Nanobody edits against a bacterial SET domain protein-lysine N-methyltransferase

The surface covered by the nanobody comprised an arginine-rich helix, an adjacent strand and nearby loops of a bacterial SET domain-containing protein-lysine N-methyltransferase. All structures and binding outcomes described here were computed, and none came from measurement.

Target sequence: MTSVRSPGLLETPSVSVRKSPVHGLGVFALKPLPGRRKIGEVGGRIVDARRALREIARSRRIYFVQLDERHGLDCSRGNALGRLNHSCRPNCYLRIVRHRVEVYSLRPIRRGEELVIDYGQTPHRKGMKCRCGSKDCKDII

Starting nanobody: QVQLQESGGGLVQAGGSLRLSCAASGSIVSRSIMTWYRQAPGKQREWVATMIIRGFPTYASSVEGRFTLSRDNAKNTVYLQMNSLKPEDTAVYYCNLLRGDDEYWGQGTQVTVSS

Predicted starting complex, target first:
């Protein structure tokens, strides 16, 4: 019987996954990245959105981007860009184009700088603590 | 047992802004997936935005860049900030919450954008 191994994260030439001061692992630039340009696409498998959301709701931790009412991108075994962390002062953003999730820079990004996106506001006194380190940080997400 | 209550809808001129709220009667928002849908008369329900427990918030292409999700766990409330509103955003907006095997819907709130 042949054992099937789950693949690890696929490499993306311009970024790597490393330990992050923000949270666990993060995505870092391997070279300078120009501003307002496409960095790459989030890799993964197209799955049924409703099934995936129910699995997430049951506290199963998957990396997921909803694409439309019926489809989502399961990024769990995709590439490095599926591991972007939150910041209150992001340097990247996502666009959904058909069934692709594109990652764009908001400004020039230096080599070694962590790529971060805004997960959205989470104003809460007792919520999850934000560790992005920005001067405009809301402190809680 | 859990109830969702949408509010914040109304009439607004094109280019204006509204913030919709979806308040839950229990302390469940922090561990739930929150989704907004909308439905215009005579049309099929349309997905608007999803905020999952961990990961990227996502938006339908028709609203991306104009709408922003957020949540306030202390108030058990999720928000949909709607900026640069257009007449085609006119619809009843529904909040949906998934937690474990349970799915909850609000009653909807009407948003009307005049040209």

Residues were numbered sequentially along each chain, without an antibody numbering scheme. In the starting model, the binder's first and third complementarity-determining regions (CDR1 and CDR3) met the helix between target Leu53 and Arg58. CDR2 and framework Trp47 lay along target Phe64 to Glu69, with CDR2 also reaching target Tyr119. Each trial was built on and compared with the best design so far, called the reference.

Trial 1. Changing isoleucine 52 to tyrosine and glycine 100 to alanine reduced predicted binding. In CDR2, Ile52 had rested against target Phe64, whereas the tyrosine also reached Leu53 and Val65 and hydrogen-bonded to the Gln66 backbone. In CDR3, Ala100 preserved a backbone hydrogen bond with target Ala57. Binder Thr58 lost touch with target Ile96, but contacts were mostly gained and did not explain the result.

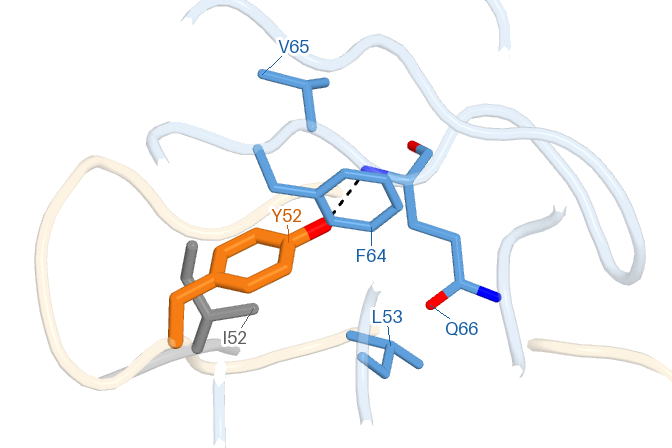
Isoleucine 52 to tyrosine beside target Leu53, Phe64, Val65 and Gln66, with the old side chain gray, the new one orange and target residues blue. Throughout, dashed lines are the polar contacts of just the one model drawn; the discussion ignores those that don't recur across predictions.

Trial 2. Predicted binding was essentially unchanged by editing methionine 51 to leucine, arginine 54 to valine and arginine 99 to valine. These binder positions, two in CDR2 and one in CDR3, only grazed the target before and after, which probably explained the tolerance. The edits were not retained.

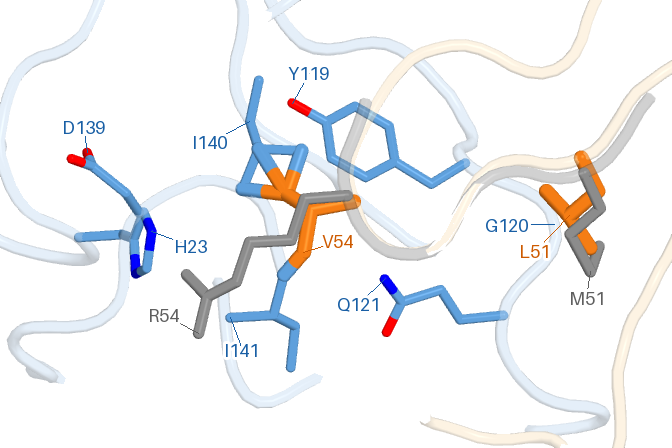
Binder arginine 54 to valine and methionine 51 to leucine, with target His23, Tyr119, Gly120 and Gln121.

Trial 3. Leucine 98 to tryptophan and aspartate 101 to tryptophan together gave a predicted loss. In CDR3, Leu98 had lain against target Leu53 and Arg54, and Asp101 had formed a salt bridge with target Arg58. The variant could not be placed reliably. Crowding by the large rings and removal of the charge pair were both plausible causes.

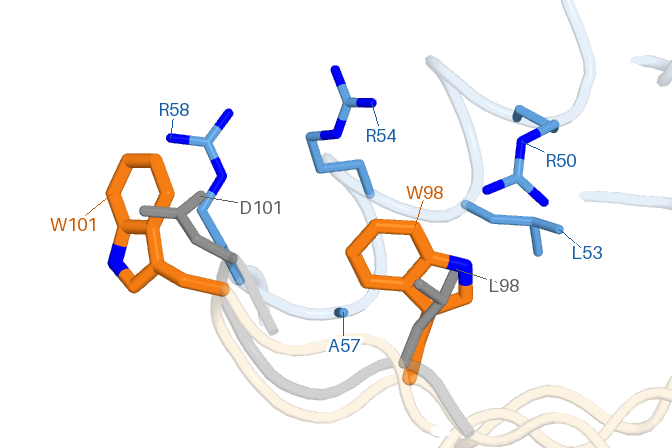
Leucine 98 and aspartate 101 each changed to tryptophan, with target Leu53, Arg54, Ala57 and Arg58.

Trial 4. Predicted affinity decreased sharply with isoleucine 33 to leucine and threonine 50 to aspartate. Ile33 in CDR1 had covered the nonpolar patch of target Leu53, Ile56 and Ala57, while Thr50 in CDR2 had hydrogen-bonded to target Gln66. No dependable binding geometry emerged. Altered branching or a partly buried charge may have been responsible, but the two could not be separated.

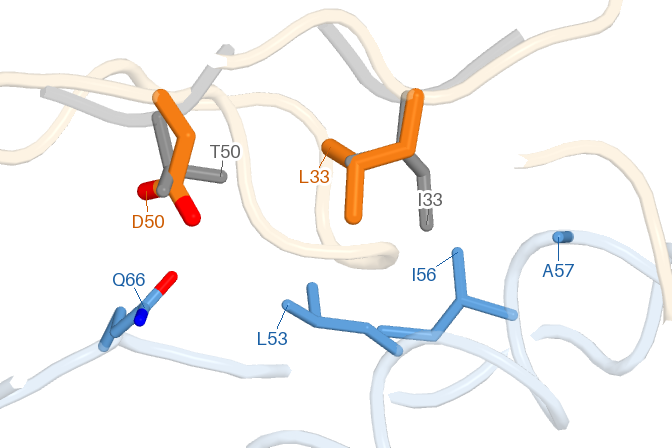
Isoleucine 33 to leucine and threonine 50 to aspartate, overlaid on the reference pose, with target Leu53, Ile56, Ala57 and Gln66.

Trial 5. The combination of threonine 50 to serine, isoleucine 53 to leucine and glycine 55 to proline was computed to be unfavorable. Of these CDR2 residues, Thr50 had bonded to target Gln66, while Ile53 and Gly55 had merely brushed target Ile56 and Tyr119, respectively. The variant's placement was uncertain. Serine kept a hydroxyl, but the missing methyl group or an altered loop shape could have mattered.

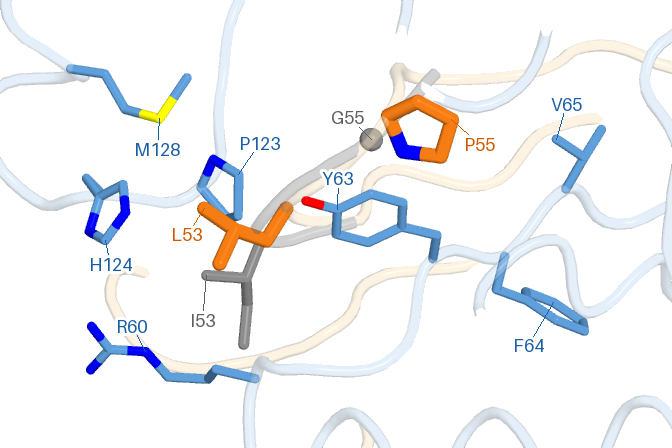
Glycine 55 to proline and isoleucine 53 to leucine, with target Arg60, Tyr63, Phe64 and His124.

Trial 6. A predicted loss followed leucine 98 to isoleucine, glycine 100 to threonine and aspartate 101 to asparagine. In CDR3, Ile98 contacted target Ala57 in place of Leu53 and Arg54, and Thr100 kept the backbone bond to target Ala57. Neutral Asn101 scarcely reached target Arg58. As in trial 3, losing that salt bridge may have contributed, although position 98 had again changed with it.

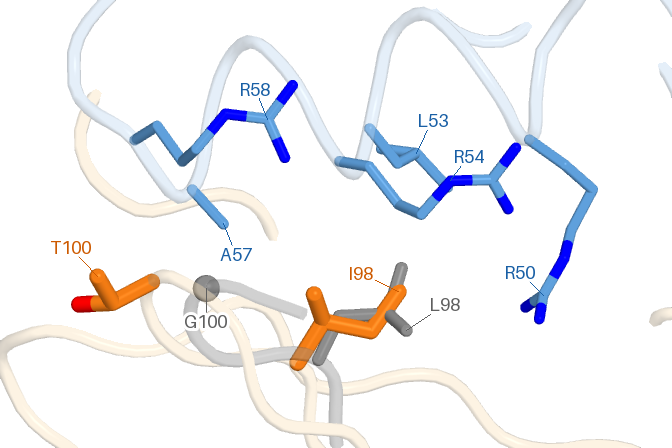
Leucine 98 to isoleucine and glycine 100 to threonine, with target Leu53, Arg54, Ala57 and Arg58.

Trial 7. Isoleucine 53 to proline alone produced a predicted gain. This CDR2 residue went from a glancing contact with target Ile56 to no persistent contact, so direct interactions did not account for the gain. Proline restricts the backbone and may have steadied a useful loop conformation. This variant became the reference.

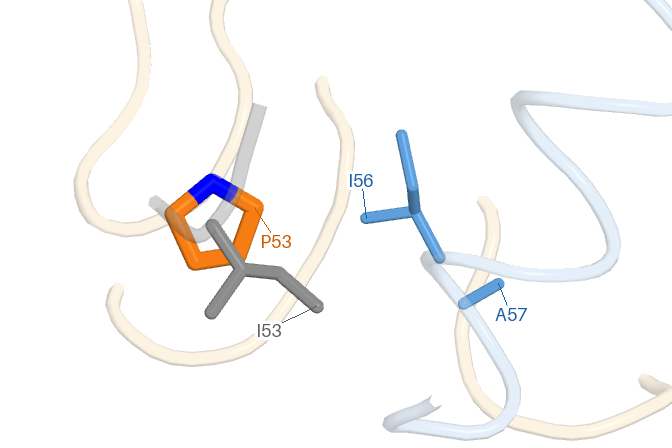
Binder isoleucine 53 to proline, with target Ile56 and Ala57.

Trial 8. Leucine 98 to asparagine alone produced a large predicted loss. In the new reference, this CDR3 leucine only skimmed target Leu53, Arg54 and Ala57, yet its replacement left the complex poorly defined. A polar amide was probably ill suited to this largely nonpolar part of the helix, even where packing was loose.

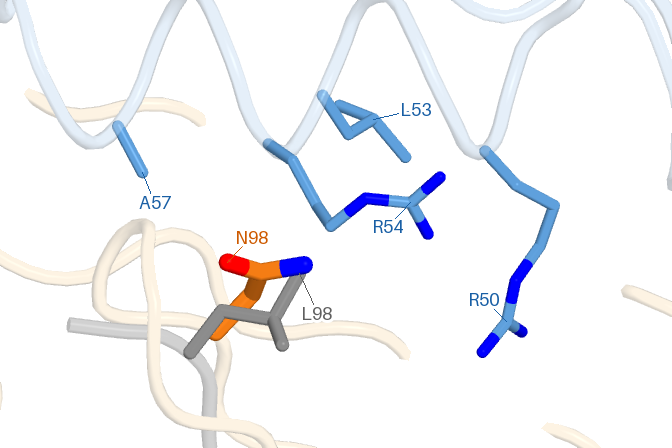
Leucine 98 to asparagine, with target Arg50, Leu53, Arg54 and Ala57.

Trial 9. Threonine 50 to lysine was computed to be strongly unfavorable. The edit removed the CDR2 threonine that had bonded to target Gln66, and no trustworthy arrangement was found for the variant. A long, positively charged side chain probably fitted poorly beside the arginine-rich helix.

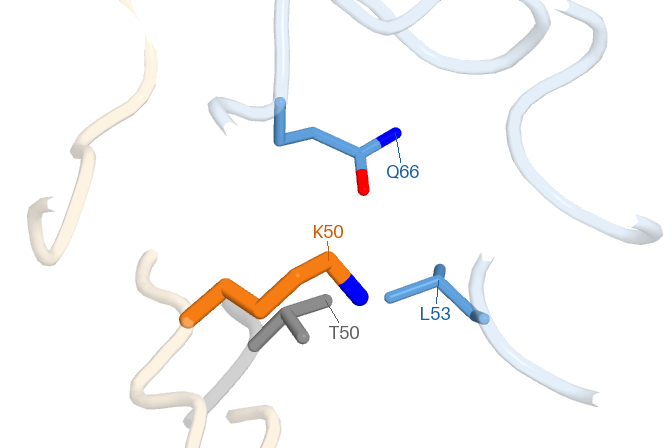
Threonine 50 to lysine, with target Leu53 and Gln66.

Trial 10. With isoleucine 33 to phenylalanine, isoleucine 52 to methionine and proline 53 to leucine, predicted binding was greatly reduced. Binder Ile33 had contacted target Leu53, Ile56 and Ala57, and binder Ile52 had met target Phe64. The new contacts could not be assigned with confidence. Extra bulk in CDR1 or greater flexibility in CDR2 might have disturbed the fit.

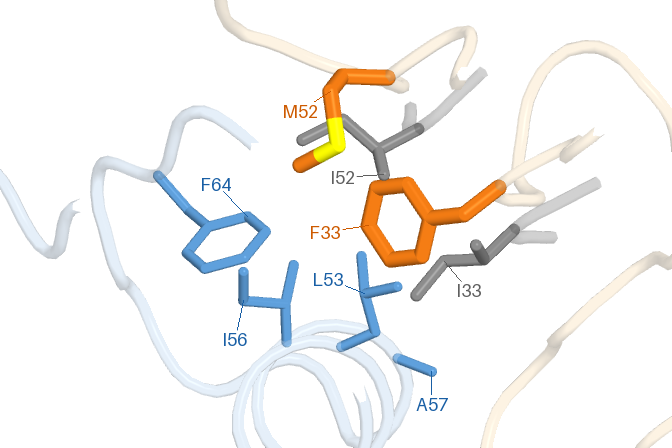
Isoleucine 33 to phenylalanine and isoleucine 52 to methionine, with target Leu53, Ile56, Ala57 and Phe64.

Trial 11. With tyrosine 59 to glutamate and leucine 98 to methionine, predicted affinity increased. Neither residue at CDR2 position 59 made lasting target contact. In CDR3, Met98 settled against target Leu53 and Arg54, and binder Gly100 and Asp102 gained backbone hydrogen bonds to that arginine. Framework Asp72 also met target His124. The flexible, nonpolar methionine may have seated CDR3 more closely, though a contribution from Glu59 could not be excluded. Both edits entered the reference.

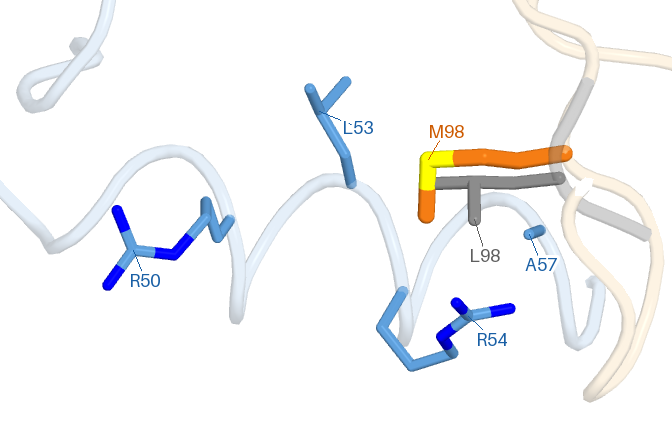
Leucine 98 to methionine, with target Arg50, Leu53, Arg54 and Ala57.

Trial 12. Phenylalanine 56 to leucine and methionine 98 to asparagine led to a large predicted loss. In CDR2, Leu56 retained target Val65, Leu94, Ile117 and Tyr119 but no longer reached Gly82 or Leu84. Binder Asn98 made only marginal contact with the helix. The nanobody shifted, its Gly100 lost the bonds to target Arg54 and Ala57, and its Asp72 left target His124. Trial 8 made asparagine the likelier cause, although the edits were not separated here.

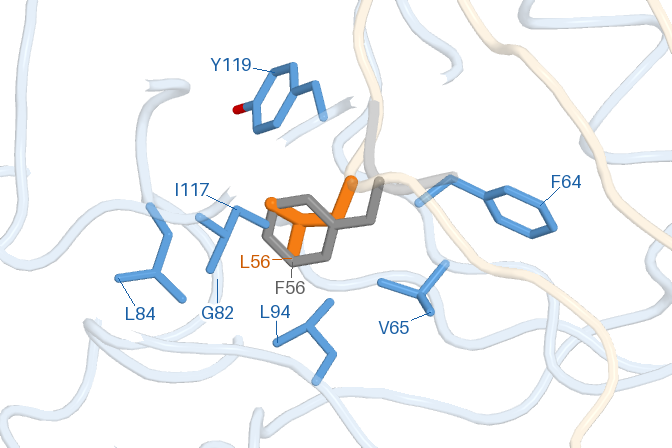
Phenylalanine 56 to leucine, with target Val65, Gly82, Leu84, Leu94, Ile117 and Tyr119.

Trial 13. Editing proline 53 to leucine, proline 57 to tyrosine and threonine 58 to tyrosine greatly decreased predicted affinity. Within CDR2, position 53 still made no stable contact, Tyr57 formed a backbone hydrogen bond with target Tyr119, and Tyr58 bonded to the backbone of target Phe64 instead of Gln66. The binder moved, and its Trp47, Ile52 and Phe56 lost target Leu67, Phe64 and Leu84, respectively. The added rings may have displaced existing packing, and removing Pro53 may have added to the cost.

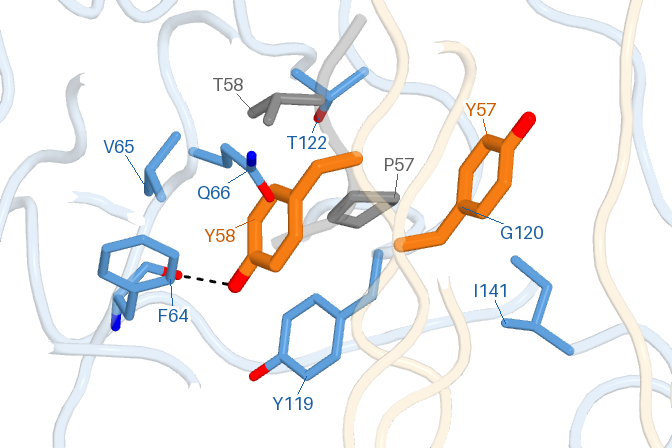
Threonine 58 and proline 57 each changed to tyrosine, with target Phe64, Val65, Gln66, Tyr119 and Gly120.

Trial 14. Threonine 50 to leucine, arginine 99 to tryptophan and glycine 100 to serine were jointly computed to be unfavorable. Binder Leu50 touched target Leu53, Phe64 and Gln66 but lacked the threonine's hydrogen bond, and binder Thr58 also lost its bond to Gln66. In CDR3, Trp99 stayed peripheral and Ser100 kept the bond to target Ala57, but the backbone bonds from positions 100 and 102 to target Arg54 disappeared. Added nonpolar contact apparently did not compensate.

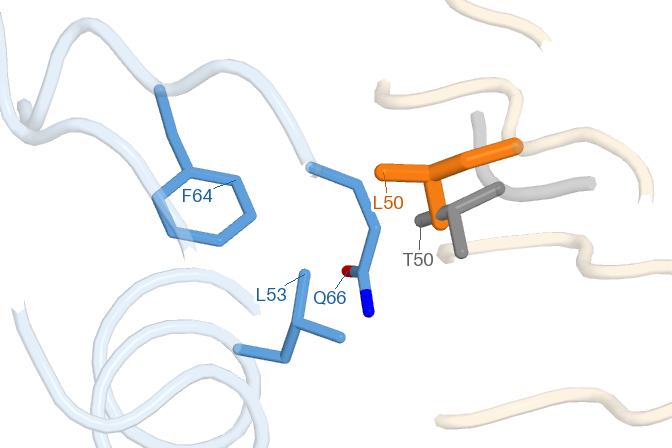
Threonine 50 to leucine, with target Leu53, Phe64 and Gln66.

Trial 15. After glycine 55 to leucine, proline 57 to isoleucine and threonine 58 to alanine, predicted binding was reduced. In CDR2, Leu55 remained marginal and Ile57 added contact with target Gly120, but Ala58 gave up the bond to the target Gln66 backbone and the packing against Ile96. The binder shifted and also lost target Leu84 and His124. These losses may have outweighed the new contact.

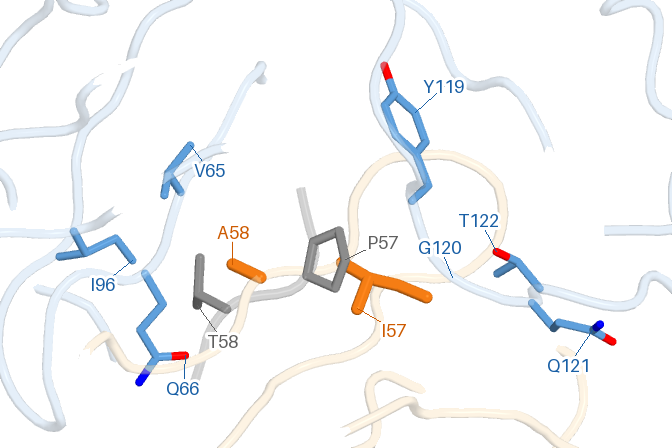
Proline 57 to isoleucine and threonine 58 to alanine, with target Gln66, Ile96, Tyr119 and Gly120.

Trial 16. Phenylalanine 56 to leucine, proline 57 to alanine and glutamate 103 to aspartate improved predicted binding. In CDR2, Leu56 covered a smaller patch, target Val65, Leu94 and Tyr119. Binder Ala57, which has the amide hydrogen that proline lacks, formed a backbone bond with target Tyr119 and touched Gly120. In CDR3, Asp103 formed salt bridges with target Arg50 and Arg54, where glutamate had reached only Arg54. The binder shifted, losing the hold of its Thr58 on the target Gln66 backbone and Ile96, and of its Asp72 on target His124. The new polar interactions plausibly compensated, and all three edits were kept.

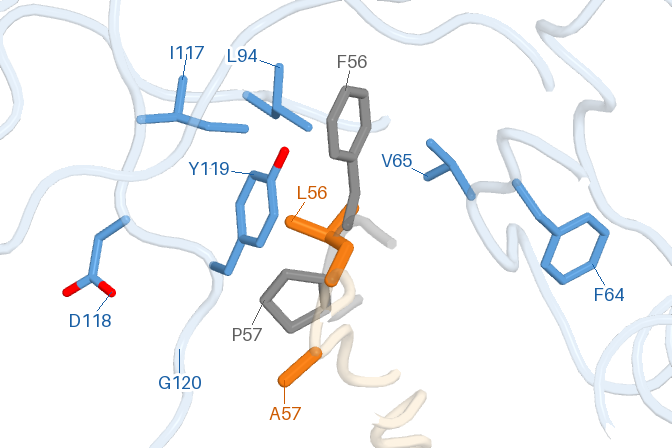
Phenylalanine 56 to leucine and proline 57 to alanine, with target Val65, Leu94, Ile117, Tyr119 and Gly120.

The design from trial 16 was the best overall, with a large predicted gain over the start and a moderately confident modelled interface. It carried Pro53, Leu56, Ala57, Glu59, Met98 and Asp103.

Final nanobody: QVQLQESGGGLVQAGGSLRLSCAASGSIVSRSIMTWYRQAPGKQREWVATMIPRGLATEASSVEGRFTLSRDNAKNTVYLQMNSLKPEDTAVYYCNLMRGDDDYWGQGTQVTVSS

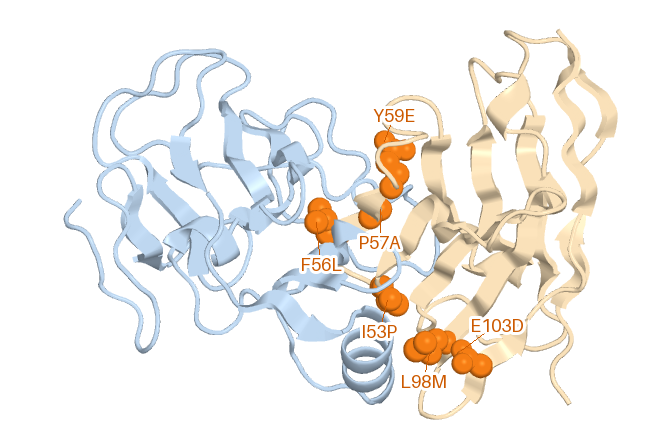
The final complex, with the target pale blue, the binder pale orange and side chains that differ from the start as orange spheres.

At the target helix, the predictions favored nonpolar packing bordered by acidic side chains. Binder Ile33 and Met98 covered target Leu53 and Ala57, while binder Asp101 paired with target Arg58 and binder Asp103 with target Arg50 and Arg54. The backbone of binder Gly100 and Asp102 added hydrogen bonds.

Along the strand and loops, the favored design kept aromatic Trp47 against target Gln66 to Glu69 and small, polar Thr50 bonded to target Gln66. It placed a hydrophobic residue at binder position 56 against target Val65, Leu94 and Tyr119, a small residue capable of backbone bonding at 57, and proline at 53. CDR2 and framework Arg71 also bonded to target Gln121, and framework Asn73 to target His124.

The predictions most clearly disfavored asparagine at binder position 98 and lysine at 50, each tested alone. Replacing Ile33, removing the charge at 101, or introducing aromatic rings at 52, 57, 58 or 98 accompanied predicted losses, but these were tested only alongside other edits. Extra contacts from a larger side chain were not in themselves a sign of better predicted binding.